Client: The target is an arsenate reductase family protein from Bacillota, and the site is a mostly helical surface with adjoining loops.

Target sequence: MCVYTFICYGKCSTCQKARRHLEELNVSFVVREIKEENPTVEELKEWCAMSGLPLRKFFNTSGIKYRELELSKKMDSLSDEEKLVLLASDGMLVKRPLLVSEDTVIVGYRSDVYEGLK

Starting nanobody: QWQLVESGGGLVQAGGSLRLSCTASGRSISLLIMGWYRQTAGNEREWVAFIYSSGDANYADSVKGRFTISRDNAKNTVYLQMNSLKPEDTAVYYCARLAADERTGRLYPYWGQGTPVTVSS

This is the structural model for those sequences.
């Protein structure tokens, strides 16, 4: 039996949908607010390795901070260390929700992916 | 041991220019994101400019076109060239680095002592 950490921004409609879906599935989880407890560099390294996704997929590309820093133009020139430090510097740069456990990392919300948690 | 030392601040007339310097000691800045922040009295520090290891830069909207951030990795130094200065640019300017604590993975805010800039009308 696995208890997930659901990392979210409470005002985000996508996070609200994902939370309702987890509740419907009776998945055990604890909530972590991304603005108050943003991911650390070590957590991001672990989650990136577990997910098999490139670090660019962890960025909130629709966010205001992403646009202000013009990261779409810089992404190909950023090193992995620079990506990690940027993500850790401001939780609003991090794509949400994240659903994590010891053996699972799900980046963002897709209903078909969450249905697999049954 | 990291140290960041800012210099180059002072009093300048509106429309004038200043060049701020930030020299790091202890470790190389060549692979780091470096930045400038500023703080006016009674306010939180605000972001001014970032420079990446590639040499690419970002600027706050309030300074775009007037300020230029650059780096000289051989001198372990970051610069902020400030042109067309306005009274609202009056602040203490801080150099900073973005780096994680190797043990905890937390960002370790590492600021210089700041260099004051006053722009008179």
């Amino acid at each position: 039996m696995c208890v997930y950490t659901f990392i979210c921004y409470g005002k985000c409609s996508t996070c609200q949908k994902a939370r309702r879906h987890l509740e419907e599935l009776n998945v055990s989880f604890v909530v972590r607010e991304i603005k108050e407890e943003n991911p650390t560099v070590e957590e991001l390294k672990e989650w990136c390795a577990m997910s098999g996704l490139p670090l660019r997929k962890f960025f909130n590309t629709s966010g205001i901070k992403y646009r202000e820093l013009e990261l779409s133009k810089k992404m190909d020139s950023l090193s992995d260390e620079e990506k990690l430090v940027l993500l850790a510097s401001d939780g609003m740069l991090v794509k949400r929700p994240l659903l994590v456990s010891e053996d699972t990392v799900i980046v963002g919300y897709r209903s078909d992916v969450y249905e697999g948690l049954k | 041991q990291w140290q960041l030392v800012e210099s180059g601040g002072g009093l300048v007339q509106a429309g004038g220019s200043l060049r701020l310097s930030c020299t790091a000691s202890g470790r190389s800045i060549s692979l780091l994101i470096m930045g400038w922040y500023r703080q006016t009295a009674g306010n939180e520090r605000e972001w001014v400019a970032f420079i990446y290891s590639s040499g690419d830069a970002n600027y706050a909207d309030s300074v775009k076109g007037r300020f230029t951030i650059s780096r000289d990795n051989a001198k372990n130094t970051v610069y902020l060239q400030m042109n067309s200065l306005k009274p609202e640019d009056t602040a203490v300017y801080y150099c900073a680095r973005l780096a994680a604590d190797e043990r905890t993975g937390r960002l370790y805010p590492y600021w210089g002592q700041g260099t004051p800039v006053t722009v008179s009308s």

How do they meet?

Consultant: Nothing here is measured; all structures and effects on binding are computed predictions. With each chain numbered sequentially, the binder's CDR2 loop and nearby framework cover target Leu69, Lys74, Leu78 and Leu86. CDR1 touches target Glu82 and Leu86, while CDR3 lies against target Thr40, Val41, Val85, Ala88 and Ser89. Each mutant is compared with the working design, the best so far.

Client: Is the binder worse after I33R?

Consultant: Yes, it is predicted to bind far worse. Binder Ile33 in CDR1 rests against target Glu82 and Leu86, and the mutant has no reliable placement. Arginine might seem a good partner for glutamate, but a long, charged chain probably fits poorly beside the leucine.

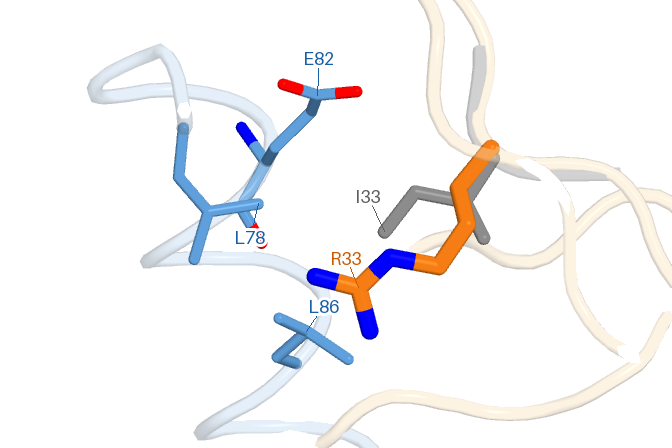
I33R overlaid on the earlier pose, with the old side chain gray, the new one orange, and target Leu78, Glu82 and Leu86 blue. The close-ups each come from a single predicted structure, whose polar contacts are dashed; the text counts only contacts that most of the models share.

Client: Does Y52M/N58K/G105W improve or worsen binding?

Consultant: It worsens predicted binding greatly. In CDR2, binder Tyr52 covers target Lys74, Leu78 and Leu86, and binder Asn58 hydrogen-bonds to the backbone of target Leu69. In CDR3, binder Gly105 makes a backbone hydrogen bond with target Val41. The mutant's pose is uncertain, and the lost ring, added charge or extra bulk could each be responsible.

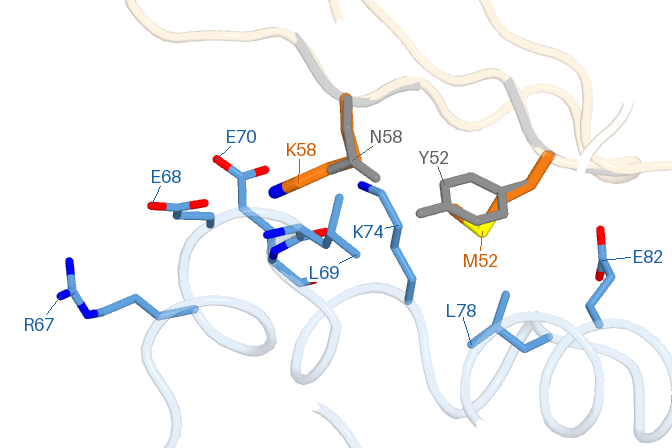
Y52M and N58K overlaid on the earlier pose, near target Leu69, Lys74 and Leu78.

Client: Does A57Q represent an improvement?

Consultant: No, a predicted regression. Binder Ala57 hydrogen-bonds to target Lys74 through its own backbone, which glutamine could also do. With no trustworthy pose for the mutant, the contacts leave this loss unexplained.

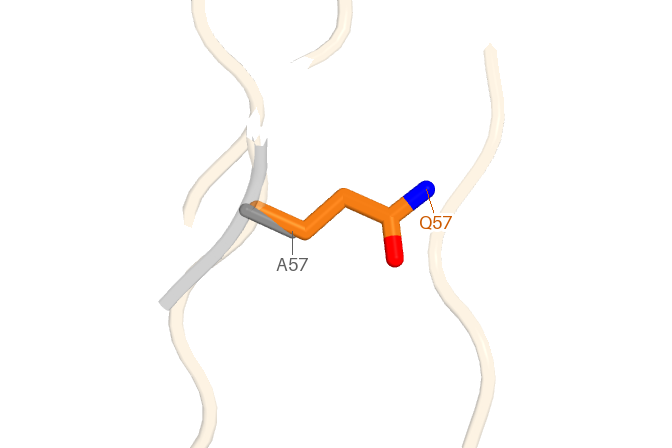
A57Q, with no target residue close enough to be drawn.

Client: Describe how G105P binds compared with the working design.

Consultant: More weakly, as modelled. Binder Gly105 pairs backbone to backbone with target Val41, and the mutant cannot be placed with confidence. Proline lacks an amide hydrogen and restricts the backbone, either of which could disturb that pairing.

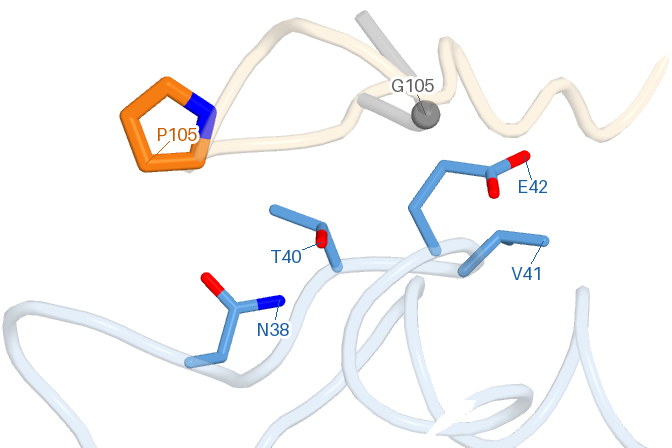
G105P overlaid on the earlier pose, near target Thr40 and Val41.

Client: Give me a call on L107V: keep, cut, or indifferent?

Consultant: Keep; predicted binding improves greatly, and this becomes the working design. Binder Val107 in CDR3 touches the same target residues as the leucine: Val85, Ala88 and Ser89. The partners alone don't explain the gain, but a shorter hydrophobic side chain may let the loop sit more comfortably against this helix.

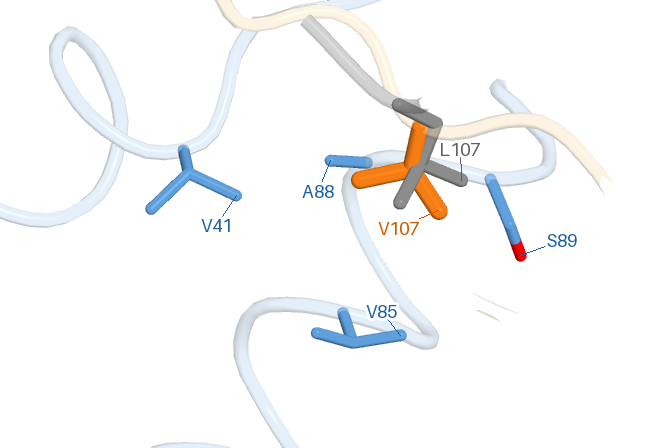
L107V with target Val41, Val85, Ala88 and Ser89.

Client: What verdict would you give F50M?

Consultant: Unfavourable; computed binding drops sharply. Binder Phe50 lies against target Leu69, as does the binder's framework Trp47. No dependable pose emerges with methionine, which suggests that a flexible chain cannot replace the broad, rigid ring.

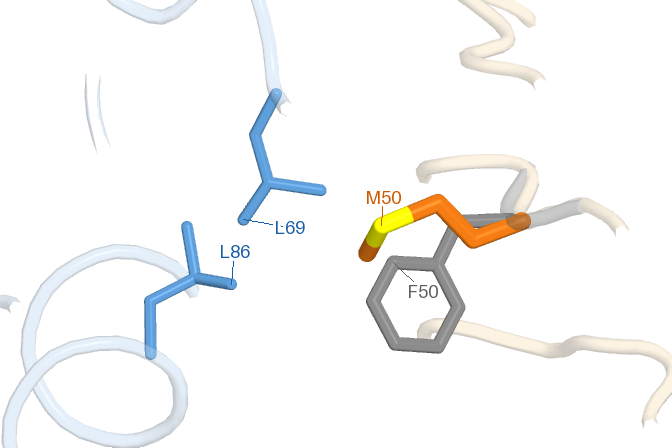
F50M overlaid on the earlier pose, near target Leu69 and Leu86.

Client: Is the binder worse after S54H/N58D/T104L?

Consultant: Yes, far worse in the prediction. Binder Ser54 and Thr104 only graze target Ser77 and Thr40, respectively, whereas binder Asn58 bonds to the backbone of target Leu69. Aspartate cannot donate a hydrogen bond from its side chain, making it a suspect, but the mutant's pose is unresolved and the edits come together.

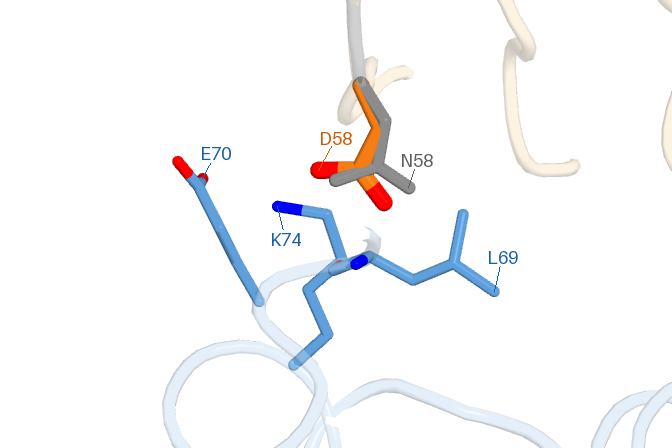
N58D overlaid on the earlier pose, near target Leu69, Glu70 and Lys74.

Client: Can you tell me whether Y52L improves or worsens binding?

Consultant: It is predicted to worsen it severely. Binder Tyr52 spans target Lys74, Leu78 and Leu86, and the leucine mutant finds no convincing position. Hydrophobicity alone seems insufficient here; the patch probably needs a ring's reach and flat face. That also fits the earlier loss with methionine, though other edits accompany it.

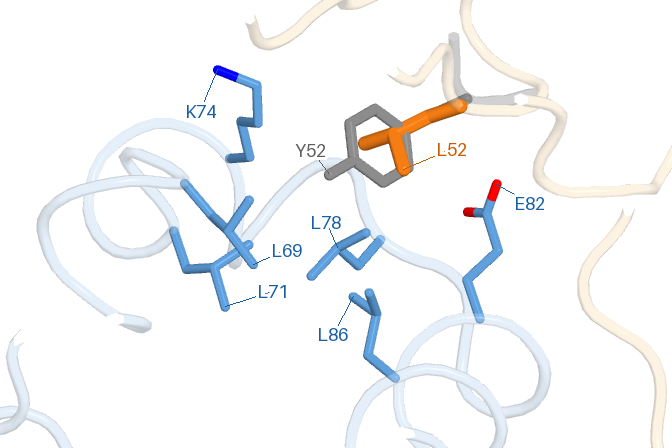
Y52L with target Lys74, Leu78 and Leu86.

Client: Is S53N/N58F/R106H an improvement?

Consultant: No, a large predicted regression. All three binder positions make hydrogen bonds: Ser53 to target Glu82, Asn58 to target Leu69, and Arg106 to target Asn38. The arginine also leans on target Thr40. The replacements may disrupt these links, but without a reliable pose or separate mutants, none takes the blame alone.

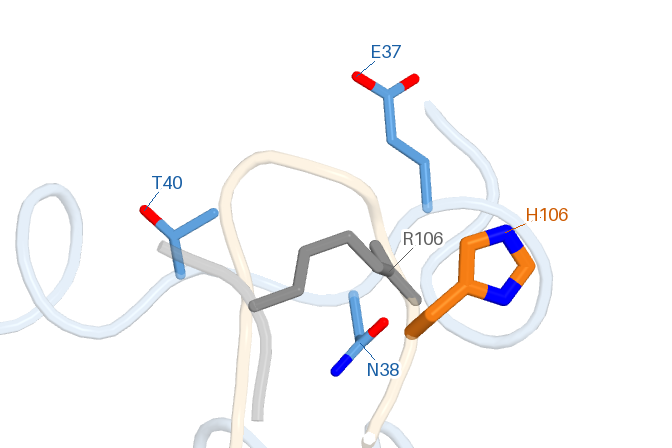
R106H overlaid on the earlier pose, near target Glu37, Asn38 and Thr40.

Client: How does L31G bind compared with the working design?

Consultant: More tightly, by prediction, so it joins L107V in the working design. Binder Leu31 in CDR1 has no steady target contact, and Gly31 only brushes target Glu82. Elsewhere, binder Val107 gains a backbone-to-backbone hydrogen bond with target Ala88. The benefit may be indirect, with glycine letting the loops settle differently.

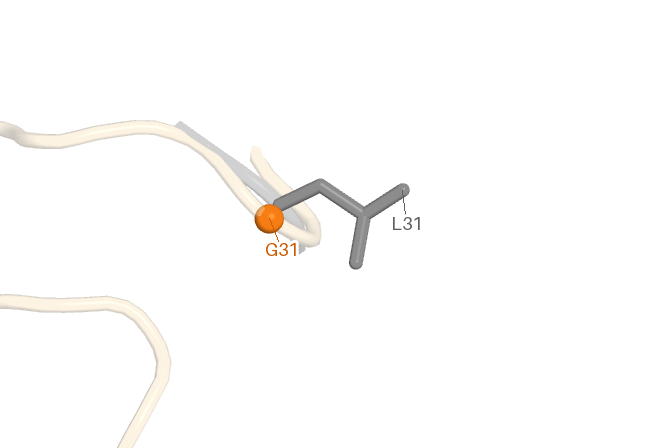
L31G, with no target residue near enough to be shown.

Client: Keep, cut, or indifferent on Y52F/S54A/N58S?

Consultant: Keep; modelled binding improves, and all three edits enter the working design. Binder Phe52 retains target Lys74 and Leu78 and reaches Leu86, a contact the tyrosine lacks in the preceding design. Binder Ala54 skims target Ser77, as serine does.

Binder Ser58 preserves the bond to the backbone of target Leu69 and hydrogen-bonds to target Lys74, where asparagine only rests against it. Binder Asp56 also gains contact with that lysine. The new bond is a plausible cause, though this mutant alone cannot assign credit.

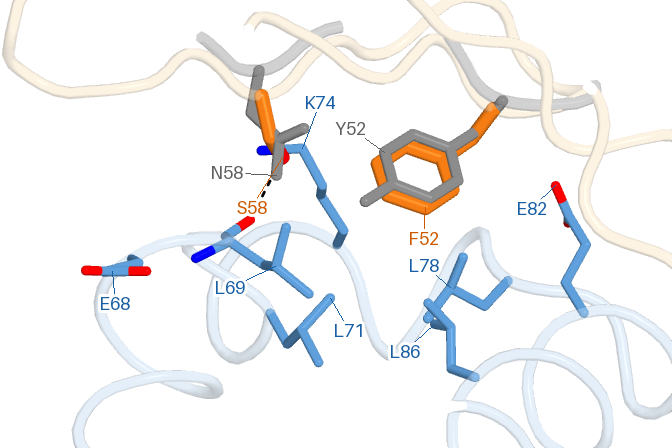
Y52F and N58S with target Leu69, Lys74, Leu78 and Leu86.

Client: What is your verdict on A54S/D56S/A99L?

Consultant: Neutral; predicted binding is flat, and the working design stays. Binder Ser56 still touches target Lys74 but lacks the aspartate's hydrogen bond to target Ser77. Binder position 54 remains marginal, and position 99 has no lasting contact with either side chain. The lost bond appears dispensable, unless another edit compensates.

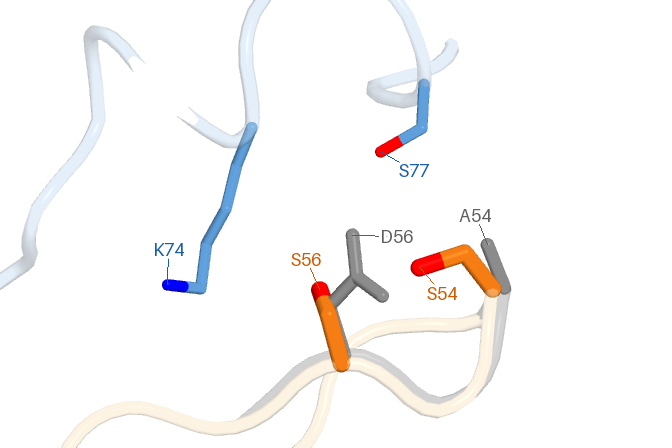
D56S and A54S with target Lys74 and Ser77.

Client: Is the binder worse after A54S alone?

Consultant: No, it is expected to bind about the same, so binder Ala54 stays. Either side chain makes only glancing contact with target Ser77, and the hydroxyl seems to add little at this edge.

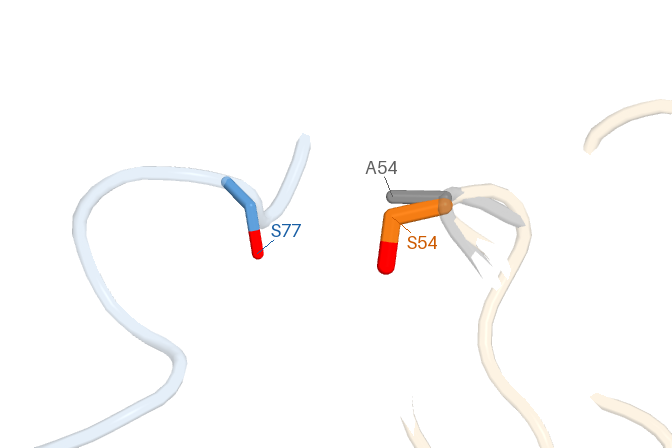
A54S with target Ser77.

Client: Does I33E/S58Y/G105S improve or worsen binding?

Consultant: It worsens it greatly in the prediction. The mutant has no credible pose, so the reasons are tentative. Glutamate at binder position 33 would put like charge beside target Glu82. Tyrosine may be too large to reproduce binder Ser58's bonds to target Leu69 and Lys74, and replacing binder Gly105 could strain the pairing with target Val41.

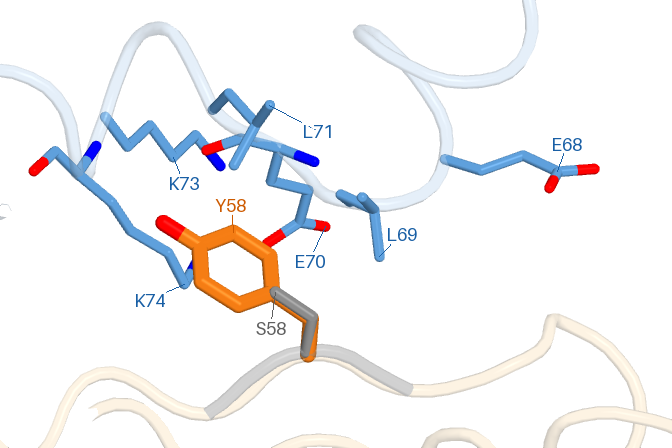
S58Y overlaid on the earlier pose, near target Leu69, Glu70 and Lys74.

Client: Does A54S/A99S/A100P represent an improvement?

Consultant: No; computed binding is neither better nor worse, and the edits are not carried forward. Binder Pro100 sits against target Val41, which alanine hardly reaches. Binder Ser54 still just skims target Ser77, and binder Ser99 has no stable partner. Fuller contact does not always bring a net gain.

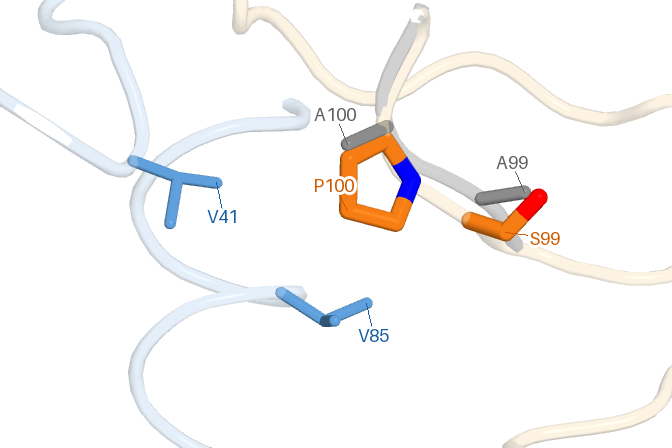
A100P and A99S with target Val41 and Val85.

Client: Describe how F52Y compares with the working design.

Consultant: It is predicted to bind about as well, so binder Phe52 stays. Both rings cover target Lys74, Leu78 and Leu86, suggesting that the ring matters and the hydroxyl does not. Since reverting either position 52 or 54 is neutral, N58S is the likeliest source of the gain from Y52F/S54A/N58S, although it never appears alone.

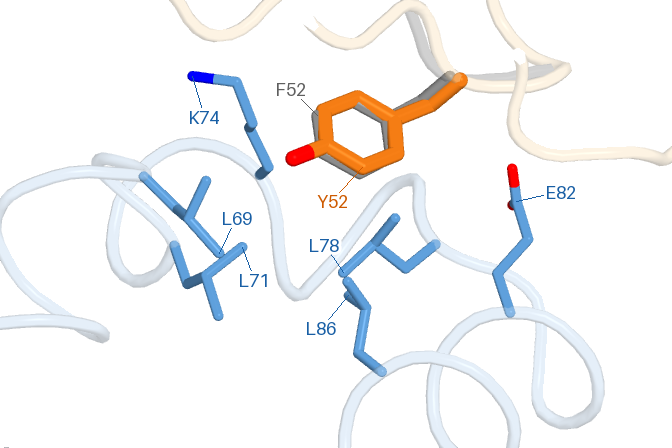
F52Y with target Lys74, Leu78 and Leu86.

Client: Which design ranks best overall?

Consultant: The one carrying L31G/Y52F/S54A/N58S/L107V. It is predicted to bind far better than the start, with a confidently modelled interface.

Its sequence: QWQLVESGGGLVQAGGSLRLSCTASGRSISGLIMGWYRQTAGNEREWVAFIFSAGDASYADSVKGRFTISRDNAKNTVYLQMNSLKPEDTAVYYCARLAADERTGRVYPYWGQGTPVTVSS

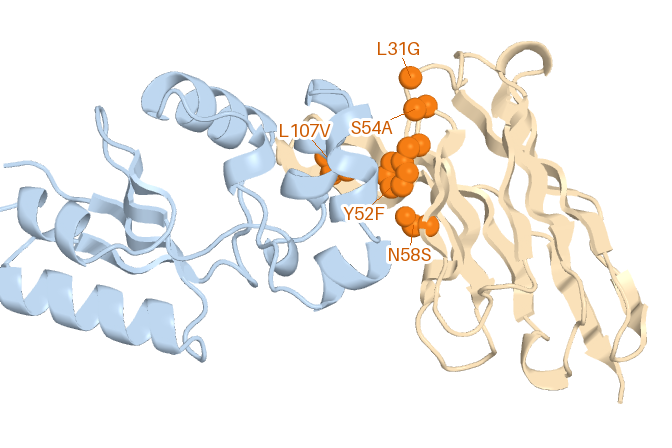
The final complex, with the target pale blue, the binder pale orange, and side chains that differ from the start as orange spheres.

Client: What does this target want from a binder?

Consultant: The predictions favour aromatic rings over the target's leucines: binder Phe50 against target Leu69, and phenylalanine or tyrosine at binder position 52 against target Leu78 and Leu86. They favour binder Ile33 beside target Leu86, and the compact Val107 over leucine against the target helix bearing Val85 and Ala88.

Among polar contacts, they favour a small hydrogen-bonding residue at binder position 58, with serine linking target Leu69 and Lys74. The best design also keeps binder Ser53 on target Glu82 and binder Arg106 on target Asn38, though neither is varied alone. Glycine is preferred at binder position 105, where the backbone meets target Val41, and over leucine at position 31.

Binder positions 54, 56, 99 and 100 tolerate some change. In the binder, the predictions argue against charge at 33, non-aromatic replacements at 50 or 52, glutamine at 57 and proline at 105. Bulky or charged residues at 58 also look risky, though that evidence comes only from combined edits.